The target is a nuclease family protein from Alphaproteobacteria, possibly a single domain of it: MTFLFIFFAAQLSCSPSVTDGDTIRCGEERIRLLGIDAPEMGGKCRPGRVCVAGDPKASKANLVRLMKVGPYKIERVGTDRYGRTLALVTAGGVDVGCAQLKAGQAVYVAKWDKGGRVRKACGL

The starting binder is a nanobody, numbered sequentially along its chain: QVQLQESGGGLVQPGGSLRLSCAASGSVSSIIFMGWYRQPPGKQREWVATIWDTGIISYADSVKGRFAISRDNAKNTVYLQMNDLKPEDTAVYYCNAYLVSSDSWGQGTQVTVSS

Predicted structure:
Amino acid sequence: MTFLFIFFAAQLSCSPSVTDGDTIRCGEERIRLLGIDAPEMGGKCRPGRVCVAGDPKASKANLVRLMKVGPYKIERVGTDRYGRTLALVTAGGVDVGCAQLKAGQAVYVAKWDKGGRVRKACGL
Amino acid sequence: QVQLQESGGGLVQPGGSLRLSCAASGSVSSIIFMGWYRQPPGKQREWVATIWDTGIISYADSVKGRFAISRDNAKNTVYLQMNDLKPEDTAVYYCNAYLVSSDSWGQGTQVTVSS
């Protein structure tokens, strides 16, 4: 029976911290919020990408605000080429990626939304 | 600015019911979601239920099937119907409204479940 698998997938066992408007750290695990893109720290985006408009400090601060109250649940859906976990994250029952979108602190990127999970979770 | 006022708390026997209300005033069109949280005696505040501006609803596992969150948009009021109440539901219940730049919190209403 894979009962231990359910525990691992359901809750974070760490005290998560916010790296920027779309990235969370849980111990050594770097978690990239699925299907959204936040303004870049330092004011520039990588070559070949469309820069997300907005204030990266405000975007990060909003995710910090959202992450204040647990419990923290994670749905892991893959990893990116940089070794970050691609996931949906809820804090206190709130899908924080969805809240970042609704607050205008990130933009939805349909190409990154594996299985339409963000679209379904946010009612997009 | 959004102001929140909770009401409907009280003393109830195990198995009883209460309905909490949270009336919102001020810039209510800016609210993205509202929720209920509770703080049991001597414990940290914990999440109970959330309702989004889109109507999407979620519940903490401990209250699923017993509590129901709803919204009356005409009155700018969110309700928490609490059925089959248990002693472990004893807490101060807080309403929360999440806006783009801030959170708003009510002052809380006491719910005591005791024989």
């Amino acid at each position: 029976m894979t009962f231990l698998f359910i525990f691992f997938a359901a809750q974070l066992s760490c005290s998560p911290s916010v790296t920027d408007g779309d990235t969370i750290r849980c111990g050594e695990e770097r978690i990239r919020l699925l299907g959204i893109d936040a303004p870049e720290m330092g004011g520039k985006c990588r070559p070949g990408r469309v820069c997300v408009a907005g204030d990266p400090k405000a975007s990060k601060a909003n995710l910090v605000r959202l992450m204040k109250v647990g419990p923290y649940k994670i749905e892991r859906v893959g990893t990116d080429r940089y070794g970050r976990t691609l996931a949906l994250v809820t804090a206190g029952g709130v899908d924080v990626g969805c809240a970042q979108l609704k607050a205008g602190q990130a933009v939805y990127v349909a190409k990154w939304d594996k299985g339409g999970r963000v679209r379904k979770a946010c009612g997009l | 600015q959004v102001q929140l006022q909770e009401s409907g708390g009280g003393l109830v026997q195990p198995g009883g019911s209460l309905r909490l209300s949270c009336a919102a005033s001020g810039s209510v069109s800016s609210i993205i979601f509202m929720g209920w949280y509770r703080q049991p005696p001597g414990k940290q505040r914990e999440w109970v239920a959330t309702i989004w501006d889109t109507g999407i609803i979620s519940y903490a596992d401990s209250v699923k099937g017993r509590f129901a969150i709803s919204r009356d948009n005409a009155k700018n009021t969110v309700y928490l119907q609490m059925n089959d109440l248990k002693p472990e539901d004893t807490a101060v219940y807080y309403c929360n409204a999440y806006l783009v730049s801030s959170d708003s919190w009510g002052q809380g209403t006491q719910v005591t479940v005791s024989s």

The structures and binding effects described here are all judgments from computer prediction, with nothing measured.

Round 1 makes the change Tyr98Arg in CDR3 of the starting design, our reference until something outperforms it. The tyrosine hydrogen-bonds to the target's Asn62 and Arg65 and rests against Arg65 and Leu66, all in a helix. Note that Tyr98Arg greatly weakens predicted affinity. No reliable pose emerges, perhaps because a positive charge now faces Arg65 where a ring used to fit.

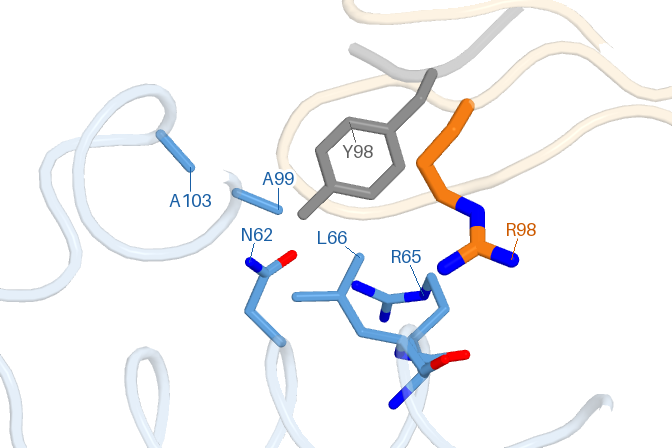
Tyr98Arg beside target Asn62, Arg65 and Leu66, with the old side chain gray, the new one orange and target residues blue. In every panel, a dashed line is a polar contact in that particular model; the text goes by what most predictions agree on, which may be fewer bonds.

Round 2 tries Leu99Gln in CDR3, where the leucine's backbone hydrogen-bonds to target Arg65. According to the prediction, this variant binds worse than the reference. The backbone bond survives, so the contacts do not explain the loss.

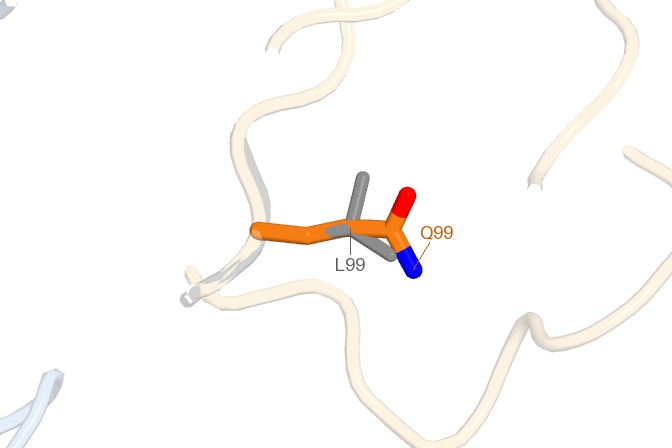
Leu99Gln, with no target residue near enough to be drawn.

Round 3 combines Ile32Val + Asp53Gly. Ile32 in CDR1 lies against the target's helical Lys102 and Ala103, while Asp53 in CDR2 forms a salt bridge with that lysine. Introduce the pair and you get a steep decline in predicted binding. The complex has no dependable pose. Both changes probably withdraw support from the same lysine, but their shares cannot be separated.

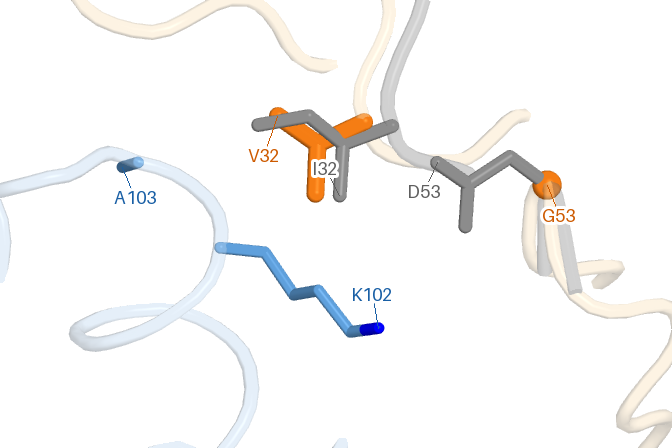
Ile32Val + Asp53Gly near target Lys102 and Ala103.

Round 4 tests Thr50Asn + Tyr98Trp. Thr50 in CDR2 only grazes the target's Gly92, Gly93 and Val94 loop, and Tyr98 holds Asn62, Arg65 and Leu66. The pair leaves predicted affinity about as it is, and the reference stays. Asn50 bonds to the target's Gly93 backbone, and Trp98 extends its reach to target Ala99 and Ala103. However, the tyrosine's hydrogen bonds disappear and binder Asp103 stops packing against Arg65, so gains and losses may cancel.

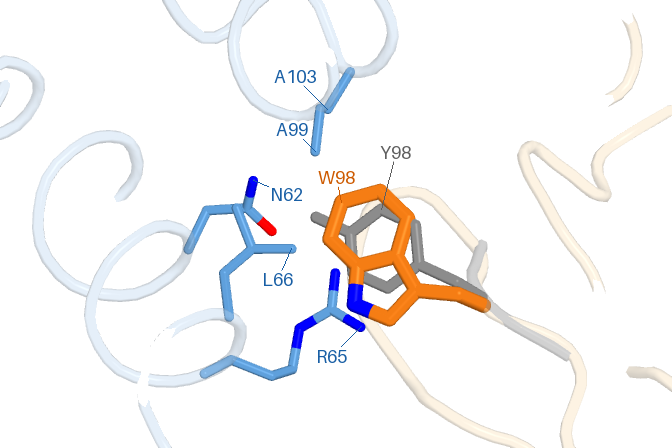
Tyr98Trp among target Asn62, Arg65, Leu66, Ala99 and Ala103.

Round 5 changes the same lightly engaged threonine alone, with Thr50His. The variant is predicted to bind worse than the reference. His50 leans on target Gly93, and binder Tyr98 picks up target Ala99. These added contacts do not account for a decline, though a ring may be awkward so near the loop's backbone.

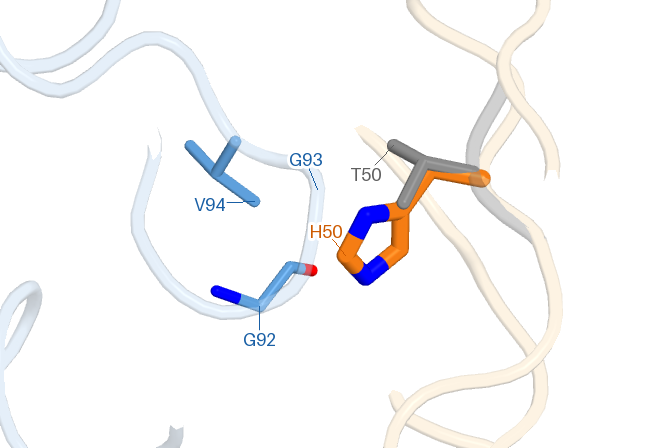
Thr50His beside target Gly92, Gly93 and Val94.

Round 6 brings Thr54Asp to CDR2, where the threonine just brushes target Lys102. Make this change and computed binding falls sharply, with no trustworthy pose. An acid near a lysine sounds attractive, but binder Asp53 already pairs with it, and a second negative charge might disturb that arrangement.

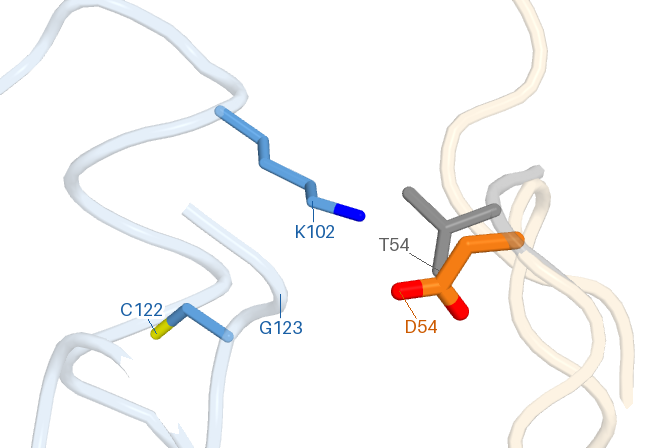
Thr54Asp near target Lys102, Cys122 and Gly123.

Round 7 applies Asp53Ser + Tyr98Leu, replacing both the salt-bridge partner of target Lys102 and the ring against Asn62, Arg65 and Leu66. Together they weaken predicted affinity severely. The binder finds no convincing placement, plausibly because two anchors are altered at once.

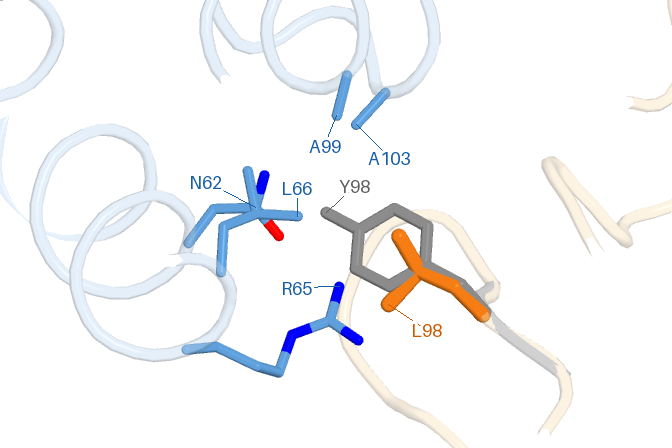
Tyr98Leu overlaid on the reference's pose, near target Asn62, Arg65 and Leu66.

Round 8 asks what Tyr98Met does to the tyrosine's packing and its bonds to target Asn62 and Arg65. By the prediction, the variant binds less well than the reference. Methionine still touches Arg65 and Leu66 but makes neither hydrogen bond, and binder Asp103 loses its salt bridge to Arg65. A flexible chain seems a poor substitute for a flat ring here.

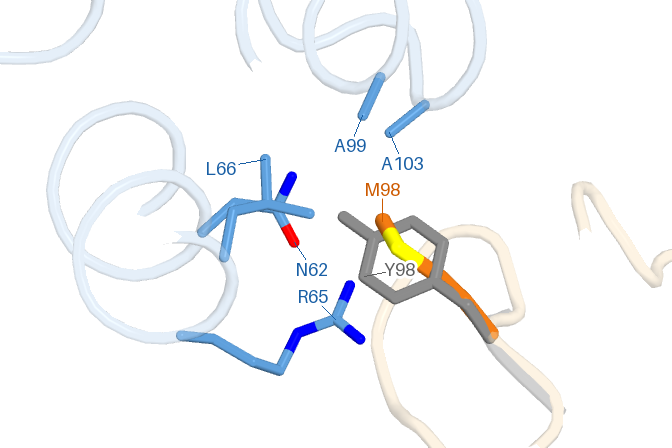
Tyr98Met beside target Asn62, Arg65 and Leu66.

Round 9 joins Thr54Trp + Asp103Trp. Thr54 scarcely meets target Lys102, whereas Asp103 in CDR3 lies against target Arg65 and forms a salt bridge with it. Introduce both and the result is a decline in modelled binding. Trp54 contacts target Cys98 and Lys102, while Trp103 contacts target Val69 and bonds to the Arg65 backbone. Yet both salt bridges vanish, along with binder Trp52's contact with Lys102 and binder Leu99's bond to Arg65. The new bulk apparently displaces more than it supplies.

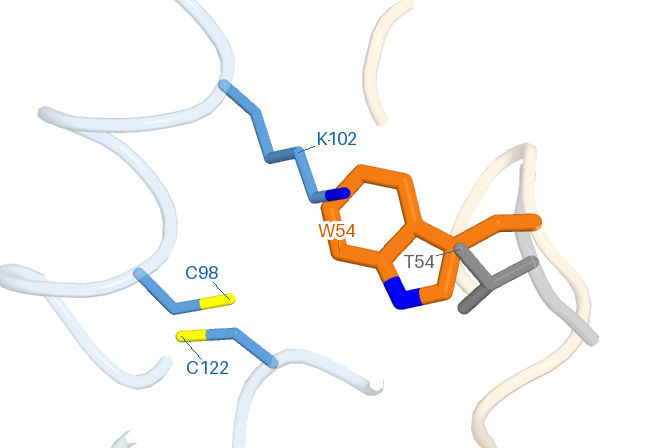
Thr54Trp near target Cys98, Lys102 and Cys122.

Round 10 pairs Thr50Asn + Ser102Val. The threonine skims the target's glycine loop, and the serine, in CDR3, bonds through its backbone to target Arg65. Predicted affinity is much weaker, and no pose is credible. Since Asn50 was tolerated in round 4, suspicion falls on the branched valine distorting CDR3, although it is not tested alone.

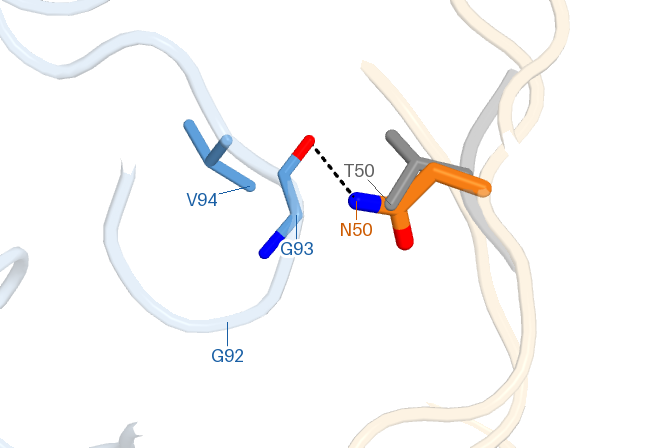
Thr50Asn beside target Gly92, Gly93 and Val94.

Round 11 makes Tyr98Phe + Ser101Gly in CDR3. The tyrosine bonds to target Asn62 and Arg65, while the serine makes only glancing contact with Arg65. According to the prediction, this variant binds better, and it becomes the reference with both changes carried forward. Phe98 sits against Asn62, Arg65 and Leu66, and Gly101 grazes the first two. Binder Val100 loses its backbone bond to Arg65, and binder Asp103 loses its packing and salt bridge there. Glycine may let the loop settle around the ring, but this round cannot credit either change alone.

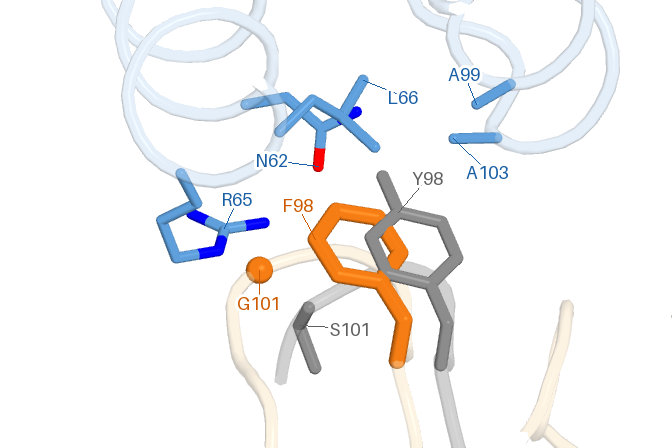
Tyr98Phe + Ser101Gly near target Asn62, Arg65 and Leu66.

Round 12 tries Ser58Leu in CDR2, where the serine hydrogen-bonds to the backbone of target Gly93. Put leucine here and you get a large drop in predicted binding. It touches Gly93, but its side chain cannot make the bond. Exposed backbone probably suits a small polar partner better than a greasy one.

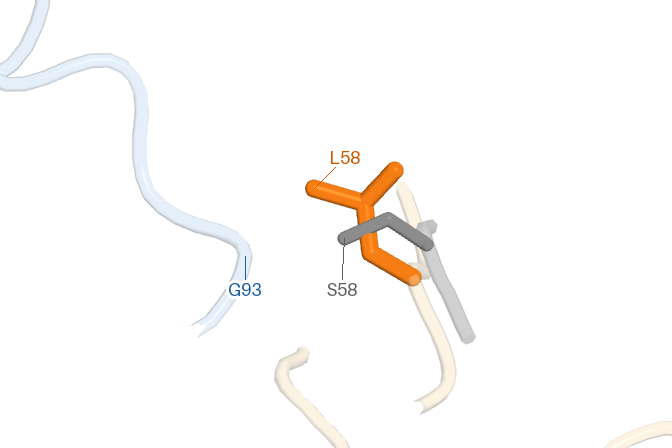
Ser58Leu beside target Gly93.

Round 13 tests Ile32Val by itself, shortening the side chain that meets target Lys102 and Ala103. This weakens predicted affinity. Valine keeps Lys102 but no longer reaches Ala103, suggesting that isoleucine's extra carbon fills useful space.

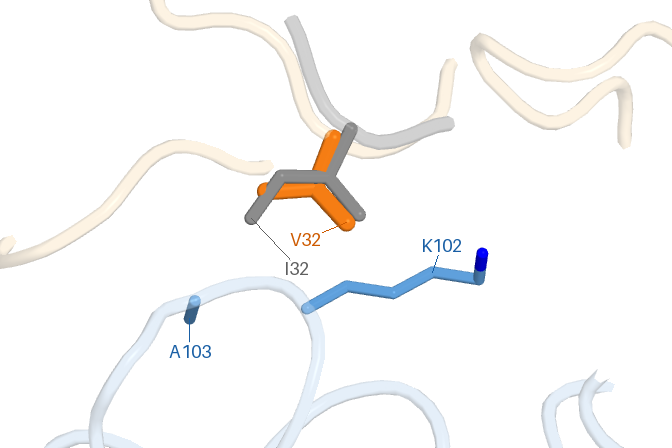
Ile32Val beside target Lys102 and Ala103.

Round 14 makes Phe98Trp, enlarging the ring against target Asn62, Arg65 and Leu66. The variant is expected to bind far worse than the reference. Tryptophan keeps those neighbors and adds target Ala99 and Ala103, so wider contact is no guarantee of a better fit. It may crowd the site, though the neutral result in round 4 suggests that its cost depends on the surrounding residues and on what it replaces.

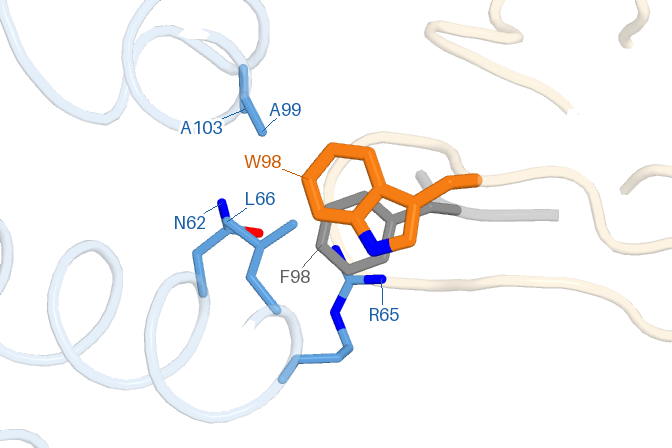
Phe98Trp among target Asn62, Arg65, Leu66, Ala99 and Ala103.

Round 15 introduces Ile56Lys in CDR2, where the isoleucine has no lasting contact with the target. What you get is an improvement in predicted binding, and this variant becomes the reference. Lys56 only brushes target Ala121, which hardly explains the gain. A charged side chain may simply suit this seemingly exposed edge.

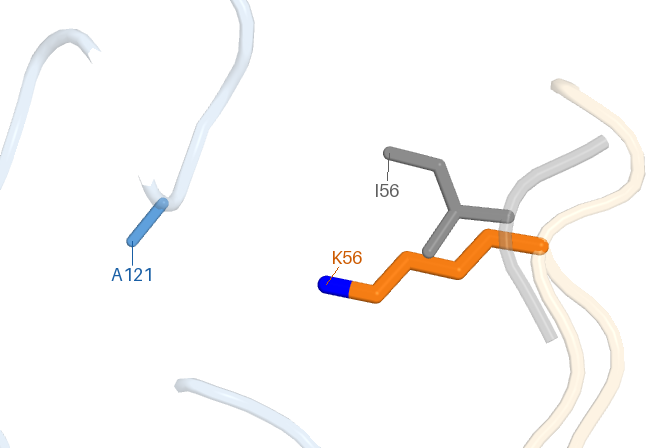
Ile56Lys near target Ala121.

Round 16 applies Phe98Leu to the ring lying on target Asn62, Arg65 and Leu66. Note that it weakens predicted affinity greatly. Leucine retains only Leu66, so hydrophobic character without the ring's broad face appears insufficient.

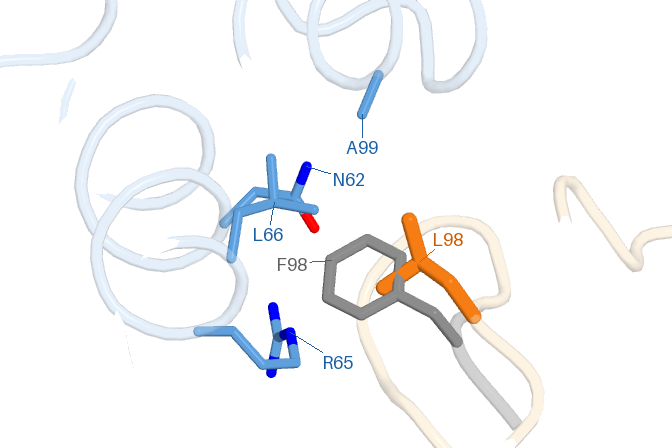
Phe98Leu near target Asn62, Arg65, Leu66 and Ala99.

Round 17 makes Phe98Tyr, restoring the hydroxyl to that same ring. According to the prediction, the variant binds worse than the reference. Tyrosine bonds to target Asn62 and touches Leu66, but no longer packs against Asn62 or Arg65. The hydroxyl may pull the ring from its best position. This comparison isolates an advantage for phenylalanine, at least with Gly101 and Lys56 present in the binder.

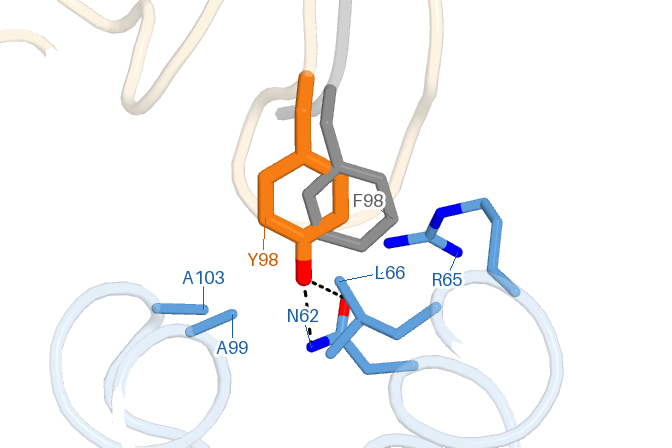
Phe98Tyr beside target Asn62, Arg65 and Leu66.

The best design is therefore the one from round 15, carrying Ile56Lys + Tyr98Phe + Ser101Gly. It is predicted to bind far better than the starting design, with moderate confidence in its interface.

Its sequence is: QVQLQESGGGLVQPGGSLRLSCAASGSVSSIIFMGWYRQPPGKQREWVATIWDTGKISYADSVKGRFAISRDNAKNTVYLQMNDLKPEDTAVYYCNAFLVGSDSWGQGTQVTVSS

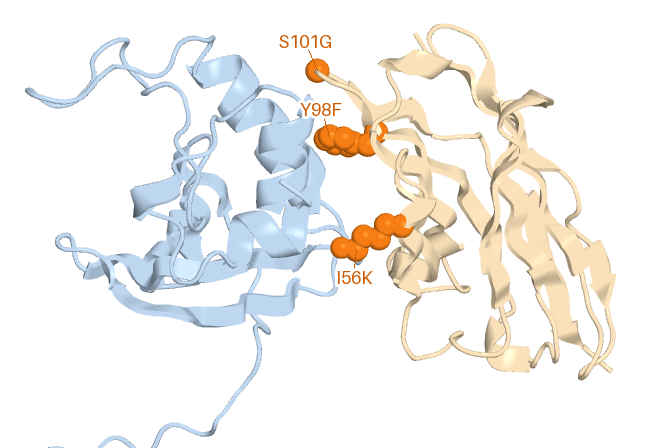
The whole final complex, with the target pale blue, the binder pale orange and the changed side chains as orange spheres.

What does this target want from a binder? Against its Asn62, Arg65 and Leu66, the predictions favor a plain aromatic ring at binder position 98, with phenylalanine preferred to tyrosine, tryptophan or leucine. Around the target's Lys102 and Ala103, they favor the full reach of Ile32 and keeping the acidic Asp53, although that acid is only ever replaced alongside another change. The target's glycine loop appears to want small polar partners: Ser58 bonds to the Gly93 backbone, and in the final design Thr50 bonds to that of Gly92.

The binder's Phe33, Tyr37, Trp47, Trp52 and Val100 supply further packing, on target residues including Leu66, Val69, Pro71, Val94 and Ala103, but alternatives to them are untested. The predictions also favor lysine at binder position 56, keeping Leu99, and Gly101 as a companion to Phe98. They disfavor arginine or methionine at 98, histidine at 50, leucine at 58, a second acid at 54, and added bulk that gains contacts at the expense of existing ones.